# Changing a minibinder against an IS4 family transposase

The target is an IS4 family transposase from Paraburkholderia, possibly a single domain of it.

Target sequence: SWRIFWLTMISRCAPQAPAEAAFTSTEMDLLERLVPDLPAAAQAPPLLRNLIKVARLGGYLARASDAPPGNTVTWRGMQRLTDIQLGYELALNRSG

Starting binder: SPLSKLVSEEDKEKLRKYYEEFREAVKKGNLKKILEVMVKAAKDSSPIVAKLIRRIFLYALFNADSLEDFIKKLSEAFGFLISLIDQ

A model of the two together, with the target as the first chain:
């Protein structure tokens, strides 16, 4: 019930908040490359869509019957995204 | 504070200005304006400060149990960020 409330709150924020409130363009580009959209999630507002991708990067399975992602899996996904971005930036510096 | 030394005086002044705009929007209960200020503040700030602004947004979003609590937590986190740049 509170997890449905959490998603309801994100939905109330998402019509007015672009994903840039939470994510850089580089982070969003990396999420697009790393985590393909599931069919149901492709229609979500951009903020929610990217939050789900982060959670999936952290281990959230996103099955149709699953509860919304919890804080632990989502922050794990954020940590992984940060590490991946560091590697990406280091590779760019090496090639430049 | 270490953060205060990493942030230019120009960026500190911008952040204080955006914090005042944020506080006015909260006072009026204007969610759209609150969110617009957060995005604008992040876009106008240096990469380090912009990342912190986005992290306080995510902190508030993930820890809130209502819209009112989200705004409260966001306000507290933004105020804390201001206090760190003033040290």
């Amino acid at each position: 019930s509170w997890r449905i409330f959490w998603l309801t709150m994100i939905s109330r924020c998402a019509p007015q908040a672009p994903a840039e409130a939470a994510f850089t363009s580089t982070e969003m580009d990396l999420l697009e490359r790393l985590v393909p959209d599931l069919p149901a999630a492709a229609q979500a507002p951009p903020l929610l869509r990217n939050l789900i991708k982060v959670a999936r990067l952290g281990g959230y399975l996103a099955r149709a019957s699953d509860a919304p992602p919890g804080n632990t899996v989502t922050w794990r996904g954020m940590q992984r995204l940060t590490d991946i971005q560091l590697g990406y930036e280091l590779a760019l510096n090496r090639s430049g | 504070s270490p953060l205060s030394k990493l942030v230019s005086e120009e960026d500190k002044e911008k952040l204080r200005k955006y914090y005042e705009e944020f506080r006015e929007a909260v006072k009026k209960g204007n969610l759209k304006k609150i969110l617009e200020v957060m995005v604008k503040a992040a876009k106008d700030s240096s990469p380090i400060v912009a990342k912190l602004i986005r992290r306080i947004f995510l902190y508030a979003l993930f820890n809130a149990d209502s819209l009112e609590d989200f705004i409260k937590k966001l306000s507290e986190a933004f105020g804390f960020l201001i206090s760190l740049i003033d040290q």

All structures and effects on binding described here are computed, and none has been measured.

## Round 1: L58E and L67A

Problem. Binder Leu58 rests against target Ala22 and Met78, while binder Leu67 grazes target Met9 and Arg12. What follows from L58E and L67A?

Solution. The pair is predicted to destabilize the complex, so the starting design remains the running best. No reliable pose emerges. Placing a charged glutamate against nonpolar side chains is a plausible cost, though the smaller residue at 67 may contribute.

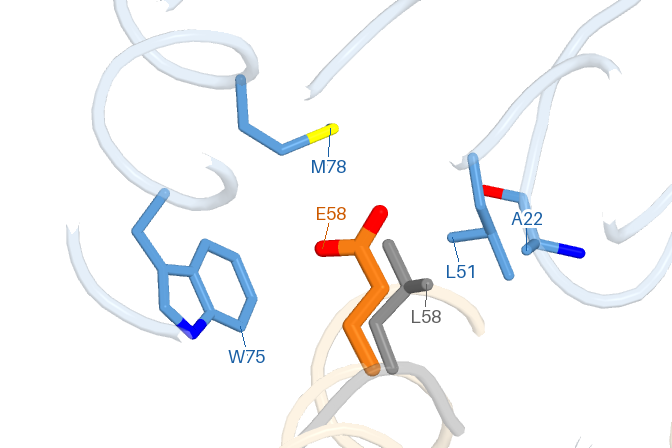
L58E on the earlier pose near target Ala22 and Met78, with the old side chain gray, the new one orange and target residues blue. Only one of the repeated predictions is pictured each time, with dashes for its possible hydrogen bonds; some don't hold up in repeat predictions, and the text doesn't count them.

## Round 2: L31I and F62L

Problem. Binder Leu31 brushes target Arg12 and Gln16. Binder Phe62 lies against target Trp6, Leu51, Thr74 and Trp75, with a backbone hydrogen bond to Asn71. How do L31I and F62L fare?

Solution. They are predicted to stabilize the complex greatly, and both enter the running best. Ile31 has no lasting contact, and Leu62 touches the target only lightly. Elsewhere, binder Leu61 gains target Leu47, binder Asn63 hydrogen-bonds to target Asn71, and binder Leu67 forms a backbone hydrogen bond with target Arg12, while some other packing disappears. The smaller leucine may let its neighbors settle closer, but neither change is tested alone.

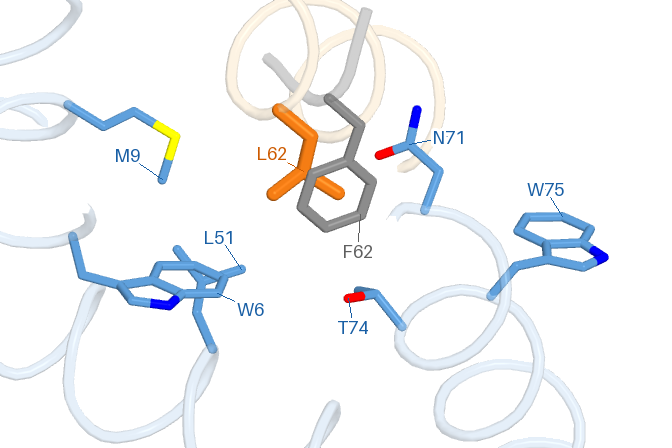
F62L among target Trp6, Leu51, Asn71, Thr74 and Trp75.

## Round 3: K32N, R55D and A64Y

Problem. Binder Arg55 forms a salt bridge with target Glu27 and leans on Trp75. Binder Ala64 skims target Cys13, and binder Lys32 has no regular partner. What do K32N, R55D and A64Y do?

Solution. A large destabilization of the complex is predicted, with no dependable pose, and the changes are dropped. Reversing the charge near target Glu27 could cost something, but this round cannot single it out.

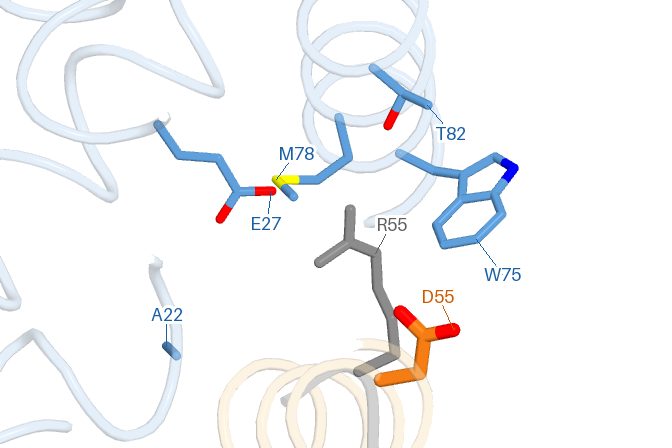
R55D on the earlier pose, near target Glu27 and Trp75.

## Round 4: V39R, L62Y and F70Y

Problem. Binder Val39 sits on target Pro18 and Ala21, binder Phe70 on target Cys13 and Ala14, and binder Leu62 lightly on target Trp6, Leu51, Asn71 and Thr74. What comes of V39R, L62Y and F70Y?

Solution. This set is predicted to destabilize the complex and is not kept. The binder adopts a different pose: Arg39 meets target Gln16 and Pro18, Tyr62 meets target Thr24, and Tyr70 meets target Trp2 and Trp6 while hydrogen-bonding to the Ala21 backbone. The larger, more polar side chains may fit the original surface poorly.

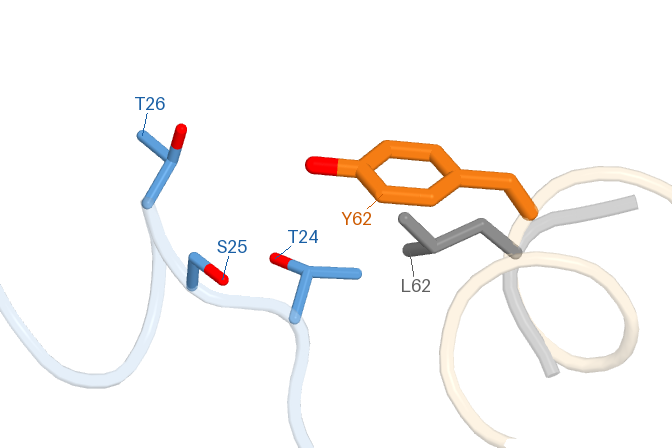
L62Y near target Thr24, Ser25 and Thr26, with the old binder laid onto the new pose.

## Round 5: L35I, R55D and A64Y

Problem. Binder Leu35 contacts target Ala17. Binder Arg55 still engages target Glu27 and Trp75, and binder Ala64 just reaches target Cys13. What is the effect of L35I, R55D and A64Y?

Solution. Together they are predicted to stabilize the complex, giving a new running best. Ile35 keeps target Ala17, Asp55 keeps target Trp75, and Tyr64 spreads over target Met9 and Cys13. Binder Leu58 gains target Thr74, although Phe57 loses target Ala22 and Leu67 loses its backbone bond. The salt bridge thus appears dispensable. Two of these changes also featured in round 3, so positions 32 and 35 account for the difference, for reasons the contacts leave unclear.

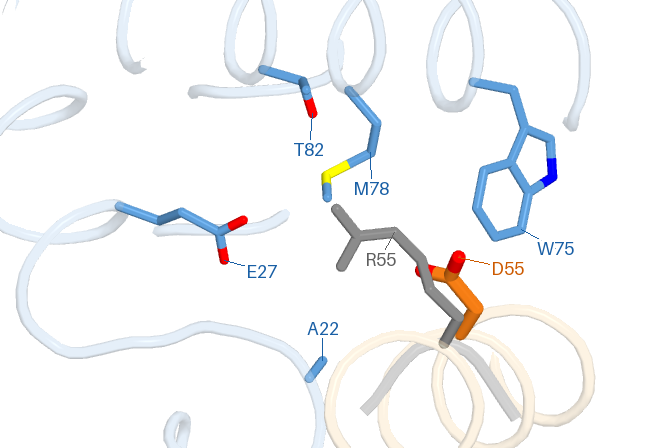
R55D beside target Glu27, Trp75 and Met78.

## Round 6: I35A, F57P and D65E

Problem. Binder Ile35 touches target Ala17, binder Phe57 touches target Ala21, and binder Asp65 makes no steady contact. How does the design respond to I35A, F57P and D65E?

Solution. The changes are predicted to destabilize the complex severely and are discarded. The binder cannot be placed with confidence. Proline removes an aromatic ring and probably disrupts the helix, while alanine offers less packing surface at 35.

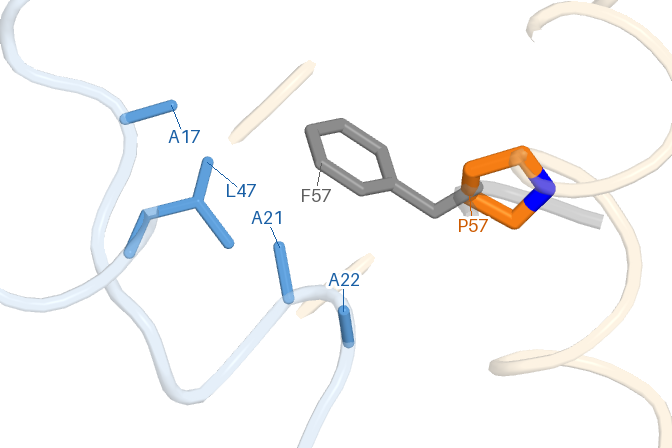
F57P on the earlier pose, near target Ala21, Ala22 and Leu47.

## Round 7: K32N and Y59W

Problem. Binder Lys32 has no consistent partner, and binder Tyr59 grazes target Trp75. Where do K32N and Y59W lead?

Solution. The prediction is that they stabilize the complex, and both join the running best. Asn32 brushes target Gln16, and Trp59 brushes target Asn71 and Trp75. Binder Ile35 adds target Ala14, while binder Leu58 loses target Thr74. Such light contacts explain little, though Asn32 is evidently acceptable in this setting.

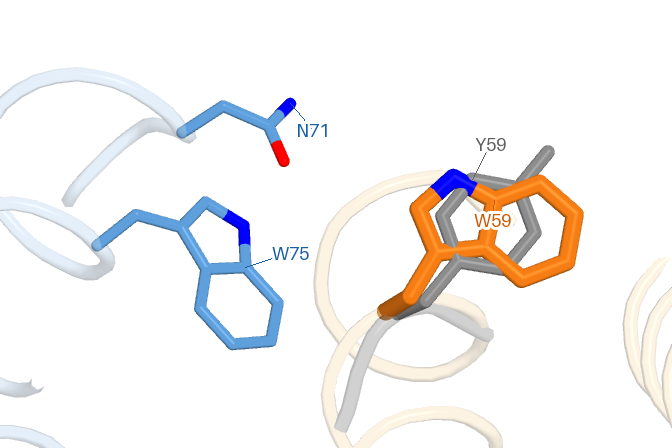
Y59W next to target Asn71 and Trp75.

## Round 8: Y64A and I82V

Problem. Binder Tyr64, in a loop, rests on target Cys13, and binder Ile82 has no lasting target contact. What happens with Y64A and I82V?

Solution. The pair is predicted to leave the stability of the complex about unchanged, so the running best stands. Ala64 skims target Phe5 and Met9, Val82 still lacks a partner, and binder Leu61 picks up target Trp6. The ring at 64 seems optional, perhaps because nearby packing adjusts.

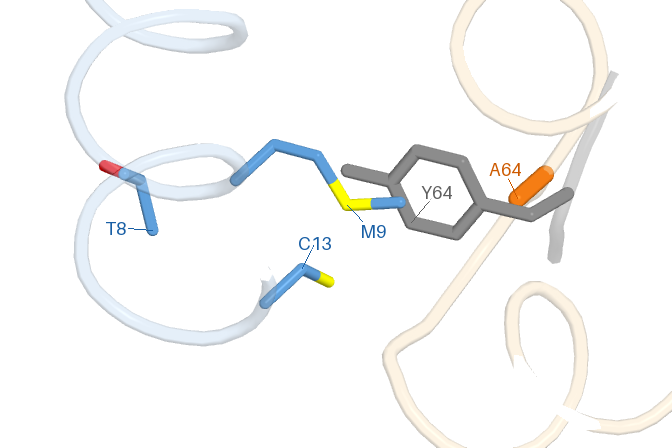
Y64A near target Thr8, Met9 and Cys13.

## Round 9: F57L and D65N

Problem. Binder Phe57 spans target Ala21 and Leu47, while binder Asp65 just reaches target Arg12. What do F57L and D65N bring?

Solution. They are predicted to destabilize the complex sharply, leaving no trustworthy pose, and neither is kept. Leucine may be too small to replace the ring, and neutralizing Asp65 could remove an attraction to target Arg12.

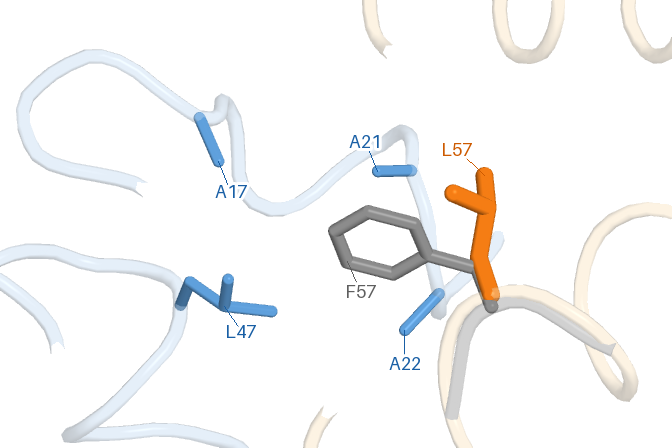
F57L on the earlier pose, near target Ala21 and Leu47.

## Round 10: R54Y, N63K and S66Q

Problem. Binder Arg54 hydrogen-bonds to the backbone of target Glu20 and lies along Ala22, Phe23 and Thr24. Binder Asn63 hydrogen-bonds to target Asn71, and binder Ser66 grazes target Arg12 and Cys13. How do R54Y, N63K and S66Q compare?

Solution. The running best stays, as this trio is predicted to destabilize the complex greatly. Its pose is uncertain. Two hydrogen-bonding residues are replaced at once, and either loss could matter.

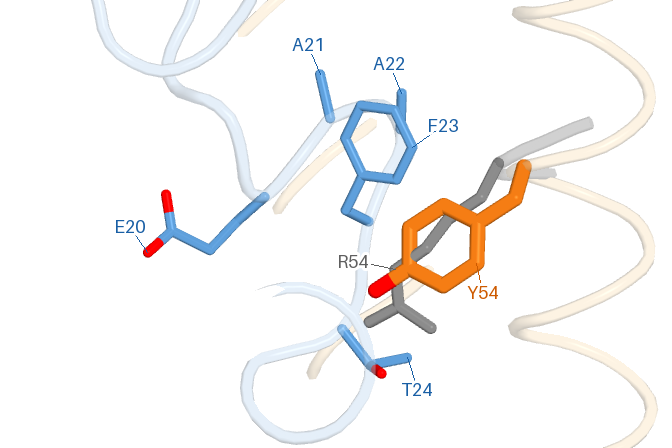
R54Y on the earlier pose, along target Glu20 to Thr24.

## Round 11: I35M and W59Y

Problem. Binder Ile35 nestles against target Ala14 and Ala17, and binder Trp59 lightly touches target Asn71 and Trp75. What results from I35M and W59Y?

Solution. Strong destabilization of the complex is predicted, without a clear pose, so both are dropped. Flexible methionine may suit the small alanines less well than branched isoleucine. However, round 3 also pairs Asn32 with Tyr59, so that combination could be responsible.

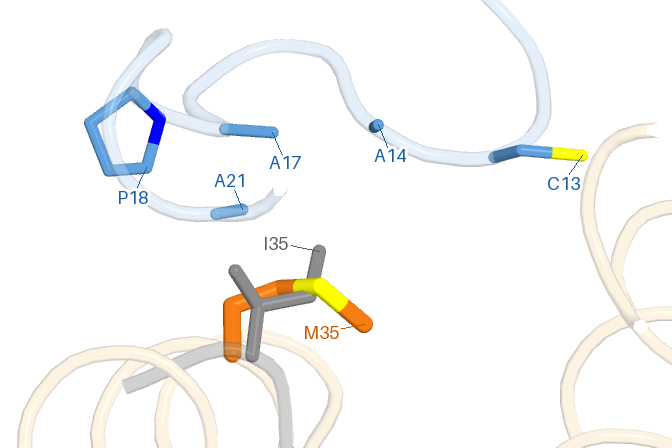
I35M on the earlier pose, near target Ala14, Ala17 and Pro18.

## Round 12: R54Y and L58M

Problem. Binder Arg54 bonds to the target Glu20 backbone and covers Ala22 to Thr24, while binder Leu58 presses on target Trp75 and Met78. What do R54Y and L58M do?

Solution. These changes are predicted to destabilize the complex heavily and are set aside. No convincing pose is found. Their shared R54Y suggests a common cause with round 10, although methionine may also fit poorly at 58.

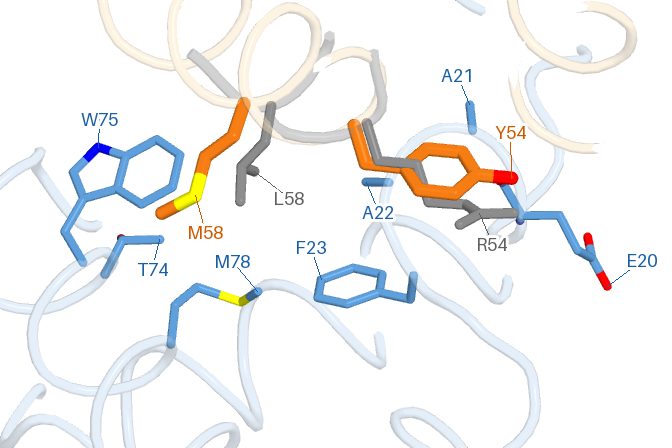
R54Y and L58M on the earlier pose, near target Glu20, Phe23, Trp75 and Met78.

## Round 13: F57S and F70L

Problem. Binder Phe57 contacts target Ala21 and Leu47, and binder Phe70 contacts target Cys13. How do F57S and F70L turn out?

Solution. Replacing both rings is predicted to destabilize the complex markedly, and the running best is retained. The placement is unreliable. Small, polar serine probably leaves a nonpolar patch uncovered, in keeping with the other changes at 57.

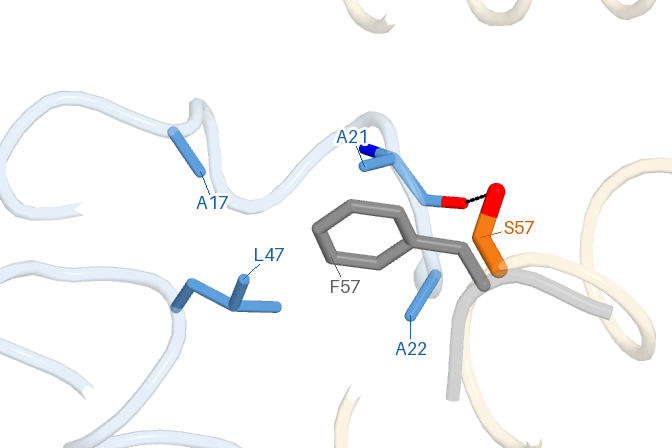
F57S near target Ala17, Ala21, Ala22 and Leu47.

## Round 14: R54S, L62F and S66N

Problem. Binder Arg54 follows target Glu20 and Ala22 to Thr24, binder Leu62 now rests on target Thr74 and Trp75, and binder Ser66 brushes target Arg12 and Cys13. What follows from R54S, L62F and S66N?

Solution. The set is predicted to destabilize the complex greatly, gives no firm pose and is discarded. Serine is likely too short for arginine's backbone bond, and restoring Phe62 may undo part of the gain from round 2.

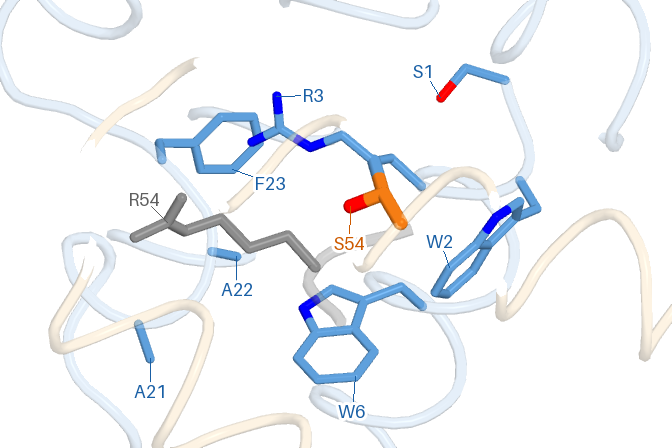
R54S with target Trp2, Trp6, Ala21, Ala22 and Phe23.

## Round 15: L61Y and F70L

Problem. Binder Leu61 sits against target Leu47, and binder Phe70 against target Cys13. What is the effect of L61Y and F70L?

Solution. A steep destabilization of the complex is predicted, so neither is carried forward. Tyr61 meets target Phe5 instead, and Leu70 has no steady partner. Binder Arg54 loses target Phe23 and its bond to Glu20, and binder Ile35 loses target Ala14. The bulkier tyrosine may displace the binder, or Leu70 may support it less well.

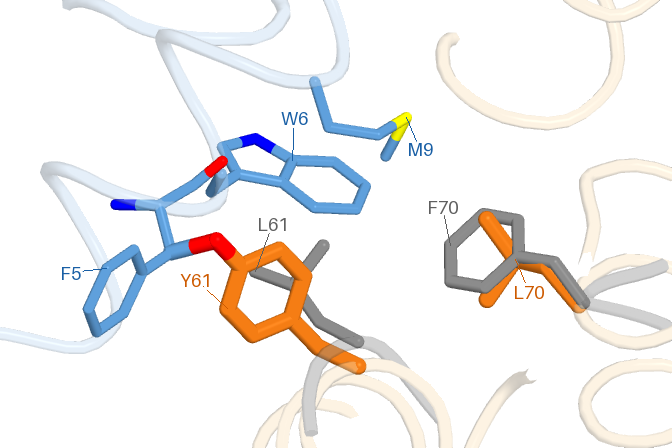
L61Y and F70L near target Phe5, Trp6 and Met9, with the old binder laid onto the new pose.

## Round 16: R54S and F70Y

Problem. Binder Arg54 holds the target Glu20 backbone and lines Ala22 to Thr24, while binder Phe70 covers target Cys13. How do R54S and F70Y fare?

Solution. They are predicted to destabilize the complex severely and are not adopted. The pose is unresolved. Losing arginine's reach is again a likely cost, and the added hydroxyl at 70 may suit a nonpolar contact poorly.

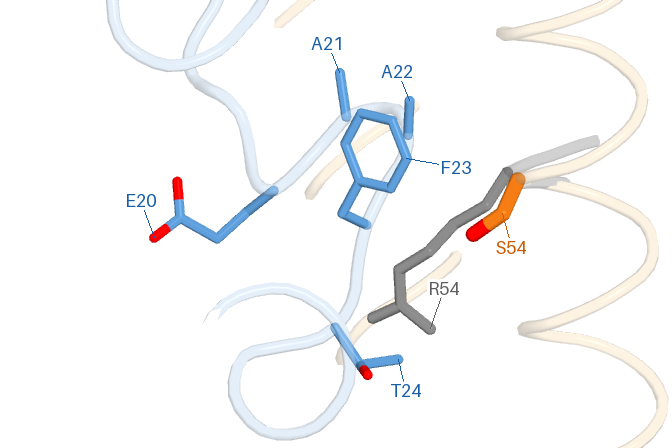
R54S on the earlier pose, along target Glu20 to Thr24.

## Round 17: L61V, L62A and F70V

Problem. Binder Leu61, Leu62 and Phe70 contact target Leu47, the Thr74 and Trp75 pair, and Cys13, respectively. What comes of L61V, L62A and F70V?

Solution. The running best holds, because the three are predicted to destabilize the complex greatly. No credible pose remains. Shrinking them together probably removes too much hydrophobic packing.

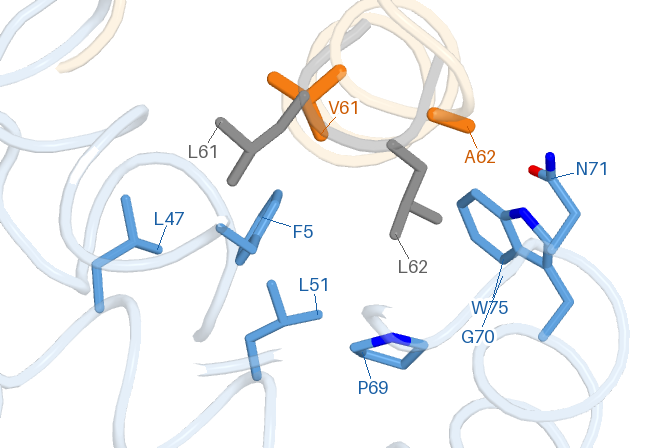
L62A and L61V on the earlier pose, near target Leu47, Leu51 and Trp75.

## Round 18: K51Y, L61F and L67M

Problem. Binder Lys51 skims target Met78, binder Leu61 contacts target Leu47, and binder Leu67 contacts target Cys13. What do K51Y, L61F and L67M do?

Solution. They are predicted to destabilize the complex strongly, with no assured pose, and are dropped. As in round 15, a ring at 61 may crowd the site, though the other changes could contribute.

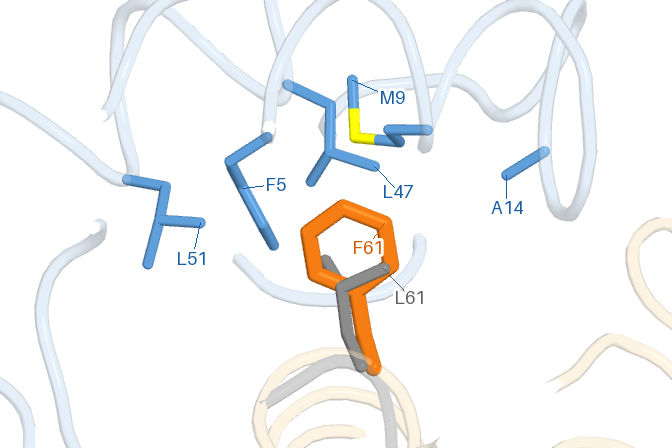
L61F on the earlier pose, near target Phe5, Met9, Leu47 and Leu51.

## What the target wants from a binder

The overall best comes from round 7 and carries L31I, K32N, L35I, R55D, Y59W, F62L and A64Y. It has a confidently modelled interface and is predicted to form a far more stable complex than the starting design.

Final binder: SPLSKLVSEEDKEKLRKYYEEFREAVKKGNINKIIEVMVKAAKDSSPIVAKLIRDIFLWALLNYDSLEDFIKKLSEAFGFLISLIDQ

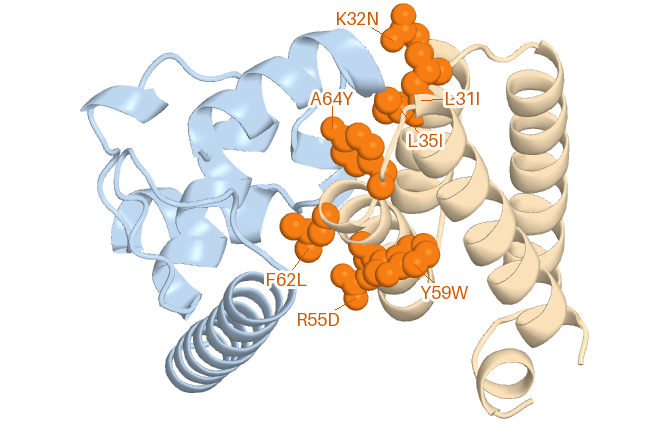
The final complex, with the target pale blue, the binder pale orange and side chains that differ from the start as orange spheres.

The predictions favor a mostly hydrophobic face with closely matched side-chain sizes. One binder helix supplies the center: Phe57 on target Ala21 and Leu47, Leu58 on target Trp75 and Met78, Leu61 on target Leu47, and Leu62 on target Thr74 and Trp75. Branched Ile35 and Val39 cover target Ala14, Ala17, Pro18 and Ala21, while binder Leu67 and Phe70 cover target Cys13.

Two polar contacts accompany this packing: a long arginine at binder 54 reaches the target Glu20 backbone, and an asparagine at binder 63 bonds to target Asn71. The salt bridge from binder 55 and the ring at binder 64 appear dispensable.

Since every round combines changes, advice on single positions is an inference. The predictions weigh against replacing binder Arg54, Phe57 or Phe70, putting a charge at 58, adding rings at 61 or 62, and shrinking several central hydrophobic side chains together.